Nanobody substitutions against a Cro/C1-type helix-turn-helix protein

The nanobody covers a lysine-rich surface of helices and adjoining loops on its target, a Cro/C1-type HTH DNA-binding domain-containing protein from Bacillales. Every structure and outcome here comes from computation, and none from a measurement of binding.

Target sequence: MVIRIKLKEILSNKGISQKELKKMIDKKYYNGEDKFRTATISEIYNNQRKSINKNHLEMIYNTLELKSMDELIEVIEE

Starting nanobody: QVQLQESGGGLVQPGGSLRLSCAASGFTFSYYPMYWVRQAPEKGLEWVSTIMARTGLDYYKDSVKGRFTVSRDNAKNTLYLQMNSLKPEDAAQYYCAADNFSGAPDFDYRGQGTQVTVSS

Predicted structure:
Amino acid sequence: MVIRIKLKEILSNKGISQKELKKMIDKKYYNGEDKFRTATISEIYNNQRKSINKNHLEMIYNTLELKSMDELIEVIEE
Amino acid sequence: QVQLQESGGGLVQPGGSLRLSCAASGFTFSYYPMYWVRQAPEKGLEWVSTIMARTGLDYYKDSVKGRFTVSRDNAKNTLYLQMNSLKPEDAAQYYCAADNFSGAPDFDYRGQGTQVTVSS
Repeated sequence: MVIRIKLKEILSNKGISQKELKKMIDKKYYNGEDKFRTATISEIYNNQRKSINKNHLEMIYNTLELKSMDELIEVIEE
Repeated sequence: QVQLQESGGGLVQPGGSLRLSCAASGFTFSYYPMYWVRQAPEKGLEWVSTIMARTGLDYYKDSVKGRFTVSRDNAKNTLYLQMNSLKPEDAAQYYCAADNFSGAPDFDYRGQGTQVTVSS
């Protein structure tokens, strides 16, 4: 069993770039100030790390107003 | 059935203004983020603006920020795009769309579009 984050698919389906998602997060959580790290989005987008910050997933979920965590996370059986 | 119908497009001179409307039916409009996207001839779809359902926060592509304003009226199931200071590069077919994405295959909510033409 492998956990995978579907951020690439979500952004592609909405037509939103990683840069645009960063700006959306900054607007929602940081008064529009440039504070959310671009690298954090890139690492989640590409599933580059073994660990995932729960707060970062919540910020993405709430910023995009997703309806279910199943939109953001999938379980891949091997 | 989900239906979206865009209106309010037309011909305008550079620097002019238009207000687009999108009438929605067949779903609970107030639950979903709403999107404006556009397509110029022989180009792909381009994201323009989003307005969120719960927070009401609005977001814009950099090239339209400060000139375009998205809004929604949940009582009328209507989405709006106020476009000011229009430029030739804004000329396109404009579509509204609802956020229908989930973990399973879902239909894409887009209307027929409305044409915006900016004369030189």

Residues are numbered sequentially along each chain, without an antibody numbering scheme. In the starting model, the binder's CDR2 lies against target M24, K27, K28, L64 and E65. CDR1 and CDR3 meet at target K14, CDR1 also reaches K67, and framework residues cover G15, I16, K19, E20 and K23. Each mutant is made from and compared with the reference, meaning the best design so far, which is initially the starting nanobody.

1. Do F101R and S102N leave the nanobody binding better or worse than the reference? Neither: predicted binding is about equal. These CDR3 positions make no lasting contact with the target before or after, which may explain why even swapping an aromatic ring for a positive charge is tolerated. Elsewhere, binder R54 stops resting against target E65 and sits near the like charge of K28. The reference is unchanged.

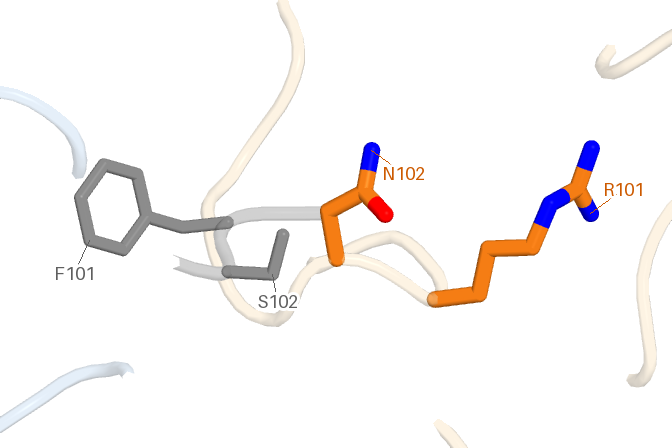
F101R and S102N, with old side chains gray and new ones orange; target residues, blue in the close-ups, are too distant to appear here. Dashes in these pictures mark polar contacts in a single prediction; the text counts only contacts that most of the models share.

2. What is the effect of Y35D on binding? Very unfavourable: predicted binding suffers greatly. In CDR1, Y35 lies against target K14 and hydrogen-bonds to it. Aspartate could in principle pair with a lysine, but the mutant cannot be placed reliably on the target. A likely reason is that the short, charged side chain cannot cover the hydrocarbon stem of K14. Y35 stays.

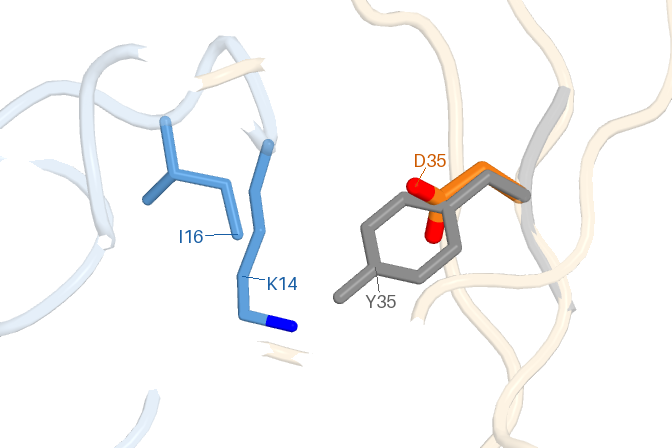
Y35D laid onto the reference pose, beside target K14 and I16.

3. Weaker or stronger: the binder with Y35F and D99Q? Weaker, by prediction. Both original residues hold target K14, Y35 through packing and a hydrogen bond, and D99 of CDR3 through a salt bridge. The substitutions remove the hydroxyl and the negative charge together, so either loss could be responsible. The mutant's pose is uncertain, and neither substitution is kept.

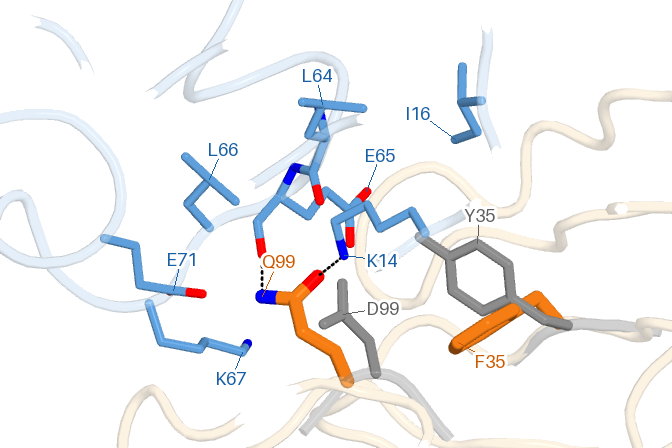
Y35F and D99Q, with target residues including K14, I16, L64 and E65.

4. Is binding better or worse with T55S and P105S? Better, the model predicts. In CDR2, serine keeps both the backbone and side-chain hydrogen bonds that threonine makes to target E65, while shedding a methyl group. In CDR3, P105 has no stable contact, whereas S105 just grazes target N13. Removing proline may let the loop settle differently, but these small contact changes do not clearly explain the gain. Both substitutions enter the reference.

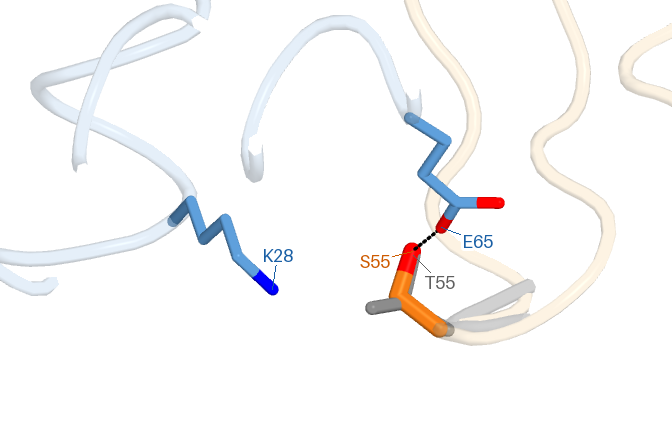
T55S, with target K28 and E65.

5. How do Y35W and R54N affect binding? Very unfavourably: computed binding falls sharply. In the reference, Y35 packs and hydrogen-bonds with target K14, while R54 in CDR2 leans on target E65 and bonds to it through the backbone. Tryptophan may be too bulky beside K14, and asparagine offers E65 less surface, but there is no dependable pose to check either idea against. The reference stands.

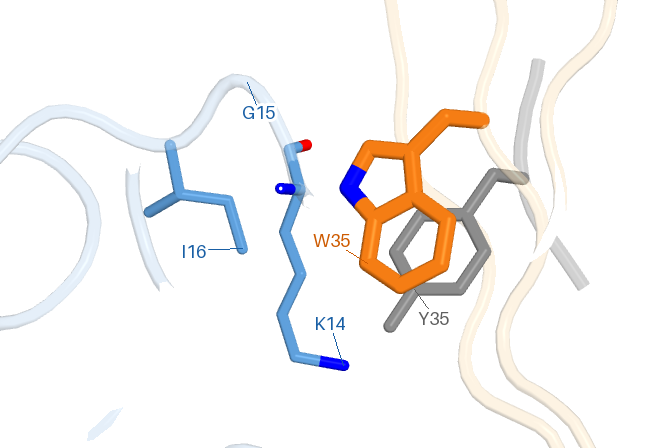
Y35W, with target K14, G15 and I16.

6. Is the binder weaker or stronger with Y35D and F107Y? Much weaker in the prediction. Y35 and the CDR3 residue F107 both press against target K14 in the reference, and the mutant finds no convincing binding position. Y35D already carries a large penalty alone in mutant 2, so this result says little about adding a hydroxyl to F107. Both substitutions are dropped.

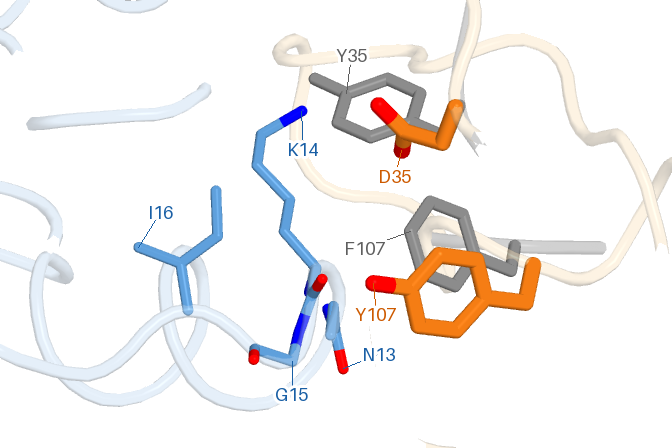
Y35D and F107Y laid onto the reference pose, with target N13, K14, G15 and I16.

7. Does the nanobody bind better or worse with D58Q? Far worse, as modelled. D58 in CDR2 holds target K27 with a backbone hydrogen bond and a salt bridge. Glutamine is longer and neutral, and with it the complex is no longer predicted with confidence. Since this is the only substitution, it suggests that a short, acidic side chain opposite K27 is an important anchor. D58 stays.

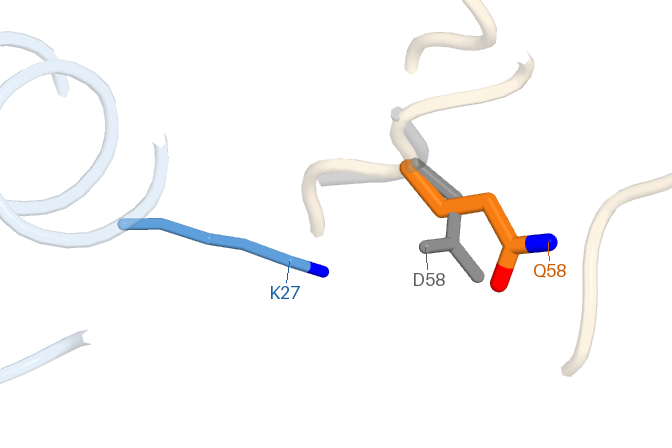
D58Q laid onto the reference pose, facing target K27.

8. What effect do N100H and D106N have? A neutral one: predicted binding is essentially unaltered. In CDR3, position 100 loses a glancing touch with target K67, while position 106 goes from packing against target N13 to a backbone-to-backbone hydrogen bond with it. Elsewhere, binder Y35 loses its hydrogen bond to K14, W47 its contact with G15, and K61 its salt bridge to E20. Gains and losses may cancel, and the reference remains.

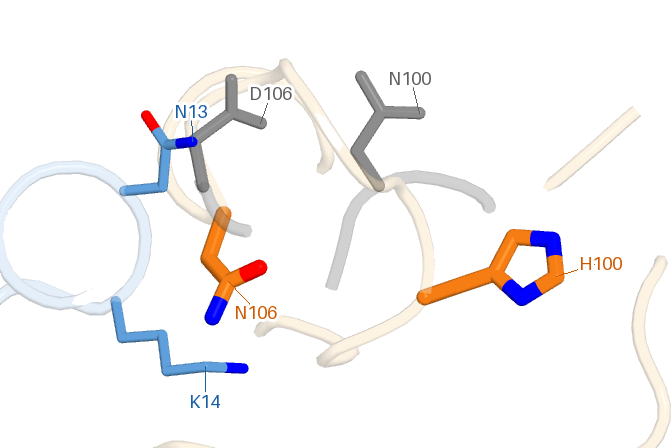
N100H and D106N near target N13 and K14, with the old binder laid onto the new pose.

9. Weaker or stronger with M52H and D106L? Predicted binding is far weaker. M52 in CDR2 nestles against target L64 and E65, and D106 rests on target N13. Histidine is more rigid and polar than methionine and may fit poorly there, while leucine puts a nonpolar group next to a polar asparagine. The mutant has no trustworthy pose, and the two effects cannot be separated. Neither substitution is carried forward.

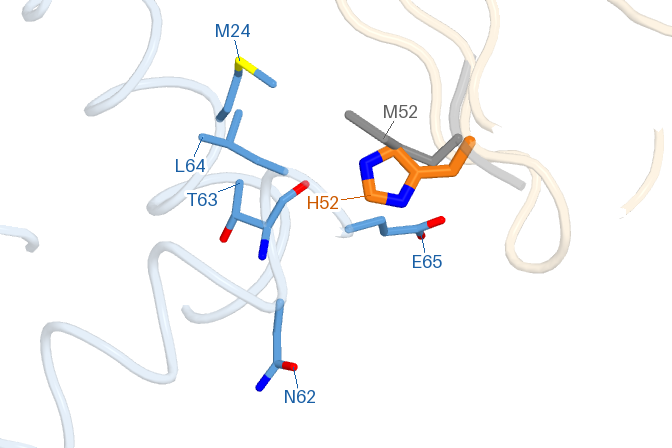
M52H laid onto the reference pose, with target residues including M24, T63, L64 and E65.

10. With G103A, does the nanobody hold the target better or worse than the reference does? Neither: binding looks about equal in the model. This CDR3 position has no persistent target contact as glycine or as alanine. The loop appears to accept the added methyl group and reduced flexibility without benefiting from them. The reference keeps G103.

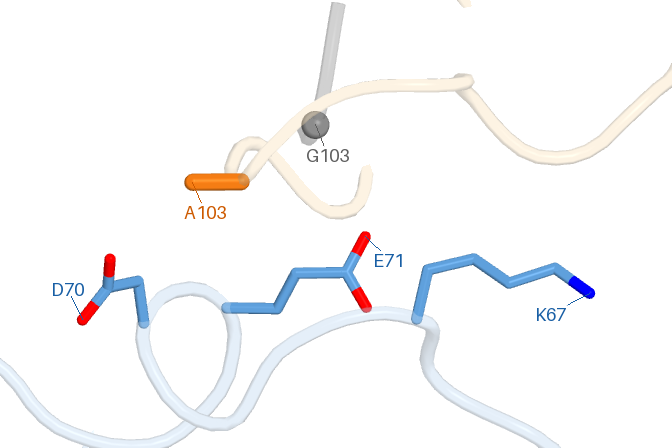
G103A, with target K67, D70 and E71.

11. What do L57V and G103Q do to binding? They are predicted to harm it severely. L57 in CDR2 lies along target K28, whereas G103 has no regular partner. Valine is shorter and branches nearer the backbone, so it may fail to reach the lysine's stem. However, tolerance of alanine at 103 does not guarantee room for glutamine. The mutant's placement is unreliable, and it is set aside.

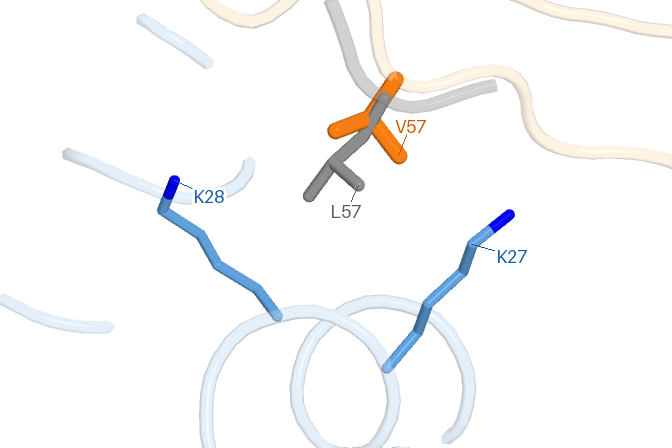
L57V, with target K27 and K28.

12. Do M52K and R54K give a weaker or stronger binder? A much weaker one by computation, with no well-defined pose. M52K puts a positive charge where methionine packs against target L64 and E65. R54K keeps its charge but reshapes a side chain that rests on E65. Together with mutant 9, this hints that position 52 prefers a nonpolar residue, though neither mutant tests it alone. The reference holds.

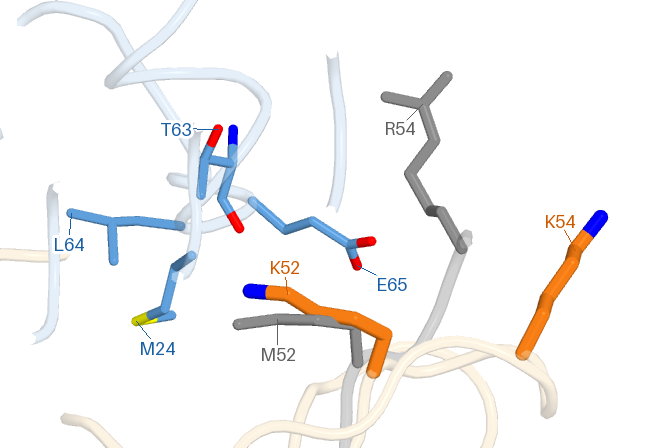
M52K and R54K laid onto the reference pose, with target M24, T63, L64 and E65.

13. Do Y31R and D106T leave the nanobody binding the target better or worse? Better, according to the prediction. Position 31 in CDR1 makes no sustained contact with either side chain. Where D106 only packs against target N13, T106 forms a backbone-to-backbone hydrogen bond and also bonds its hydroxyl to the N13 backbone. That is a plausible source of the gain, although a contribution from Y31R cannot be excluded. This mutant becomes the reference.

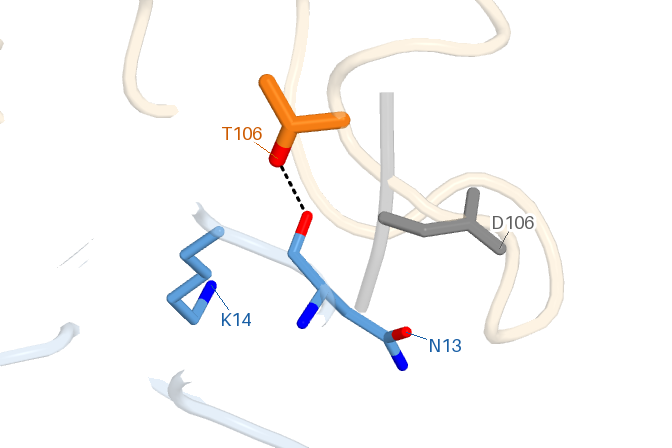
D106T near target N13 and K14, with the old binder laid onto the new pose.

14. What is the effect of Y35M? Favourable: predicted binding improves. In the current reference, Y35 packs against target K14 without a hydrogen bond, and methionine preserves that packing. Elsewhere, binder R31 gains a backbone hydrogen bond to target K67, D99 packs against K14, and N100 bonds to the backbone of L64. A flexible, nonpolar chain may cover the lysine while letting neighbouring loops settle closer, which aspartate or a rigid ring might not allow. M35 joins the reference.

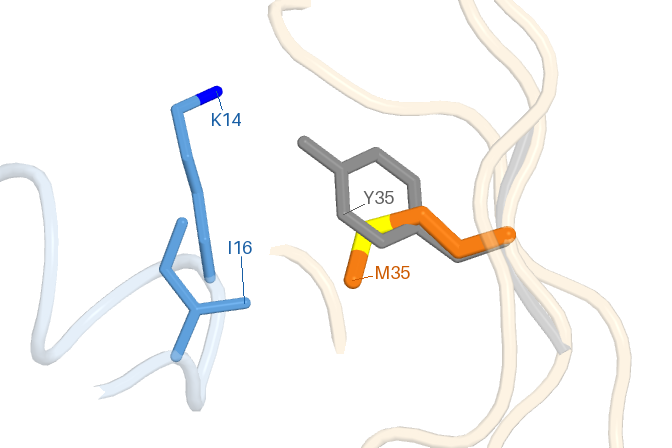
Y35M, with target K14 and I16.

15. Weaker or stronger: the binder with P33G and F107L? It is predicted to be far weaker. P33 in CDR1 brushes target L64 and E65, and F107 now sits against target G15. Neither replacement maintains a contact. Glycine may loosen a loop that proline holds in shape, and leucine lacks the broad ring that can lie over a glycine. Either could account for the loss, and neither is kept.

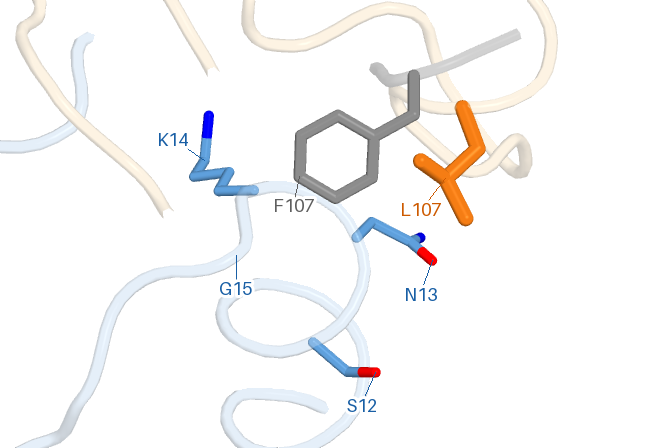
F107L, with target S12, N13, K14 and G15.

16. Is binding better or worse with Y32D and R54H? Much worse in the model. Position 32 in CDR1 trades packing against target K67 for a salt bridge with it. H54 keeps the contacts with target E65 and removes a like charge near K67, and binder S102 gains contact with target E71. However, binder N100 loses hydrogen bonds to K14 and to the backbones of L64 and E65. Those losses, with the missing tyrosine ring, may outweigh the improved charge pairing. The reference is unchanged.

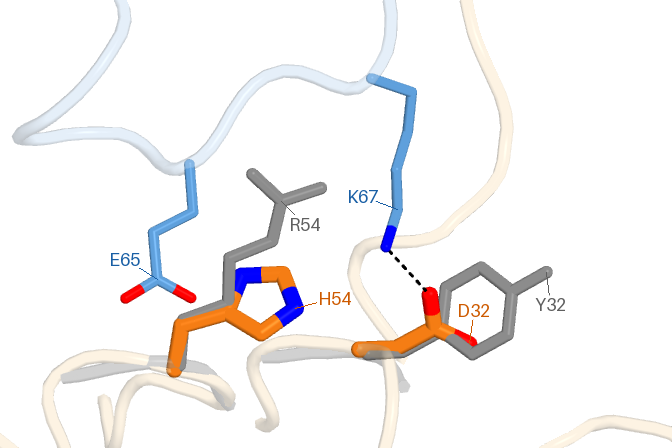
Y32D and R54H, with target E65 and K67.

17. How does A53K affect binding? Very unfavourably: predicted binding drops steeply. A53 belongs to the CDR2 stretch whose backbone hydrogen-bonds to target E65. Lysine might seem a natural partner for that glutamate, yet the mutant yields no credible pose. Its long side chain may crowd the loop or be repelled by nearby target K67. A53 stays.

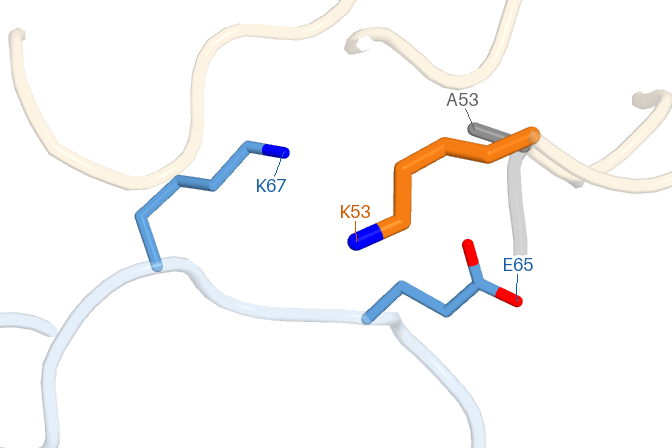
A53K laid onto the reference pose, with target E65 and K67.

The best design overall is mutant 14, which carries Y31R, Y35M, T55S, P105S and D106T. It is predicted to bind far better than the starting nanobody, and its interface is modelled with confidence.

Final sequence: QVQLQESGGGLVQPGGSLRLSCAASGFTFSRYPMMWVRQAPEKGLEWVSTIMARSGLDYYKDSVKGRFTVSRDNAKNTLYLQMNSLKPEDAAQYYCAADNFSGASTFDYRGQGTQVTVSS

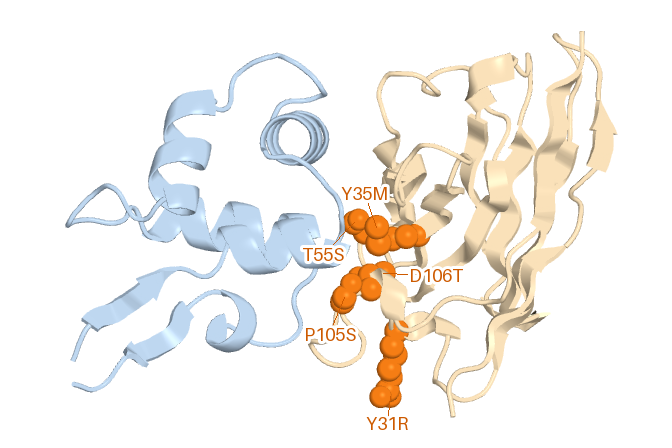
The whole final complex, with the target pale blue, the binder pale orange and side chains that differ from the start as orange spheres.

The predictions favor a binder that meets the target's lysines with both acidic groups and nonpolar packing. Binder D58 pairs with target K27, D99 with K14, and D62 with K19 and K23, with D58 the only one tested alone. Binder M35 packs against K14, Y32 against K67 and L57 against K28, and methionine fares best of the residues tried at 35. Binder W47, Y59 and K61 add contacts but are untested.

Around target L64 and E65, the favored CDR2 has a nonpolar M52, a small A53, R54 and a hydroxyl-bearing S55, with the backbone of positions 53 to 55 bonding to E65. In CDR3, the best model uses small polar residues, N100 and T106, to bond to exposed target backbone, and the aromatic F107 to cover G15. Positions 101 and 102 tolerate the changes tried, and 103 accepts alanine.

The predictions argue most directly against aspartate at binder position 35, lysine at 53 and replacing the acid at 58 with glutamine. Paired substitutions also caution against polar residues at 52 and smaller ones at 32, 33, 57 and 107. An opposite charge nearby is not enough to justify a substitution: the favored designs keep their packing and add hydrogen bonds around it.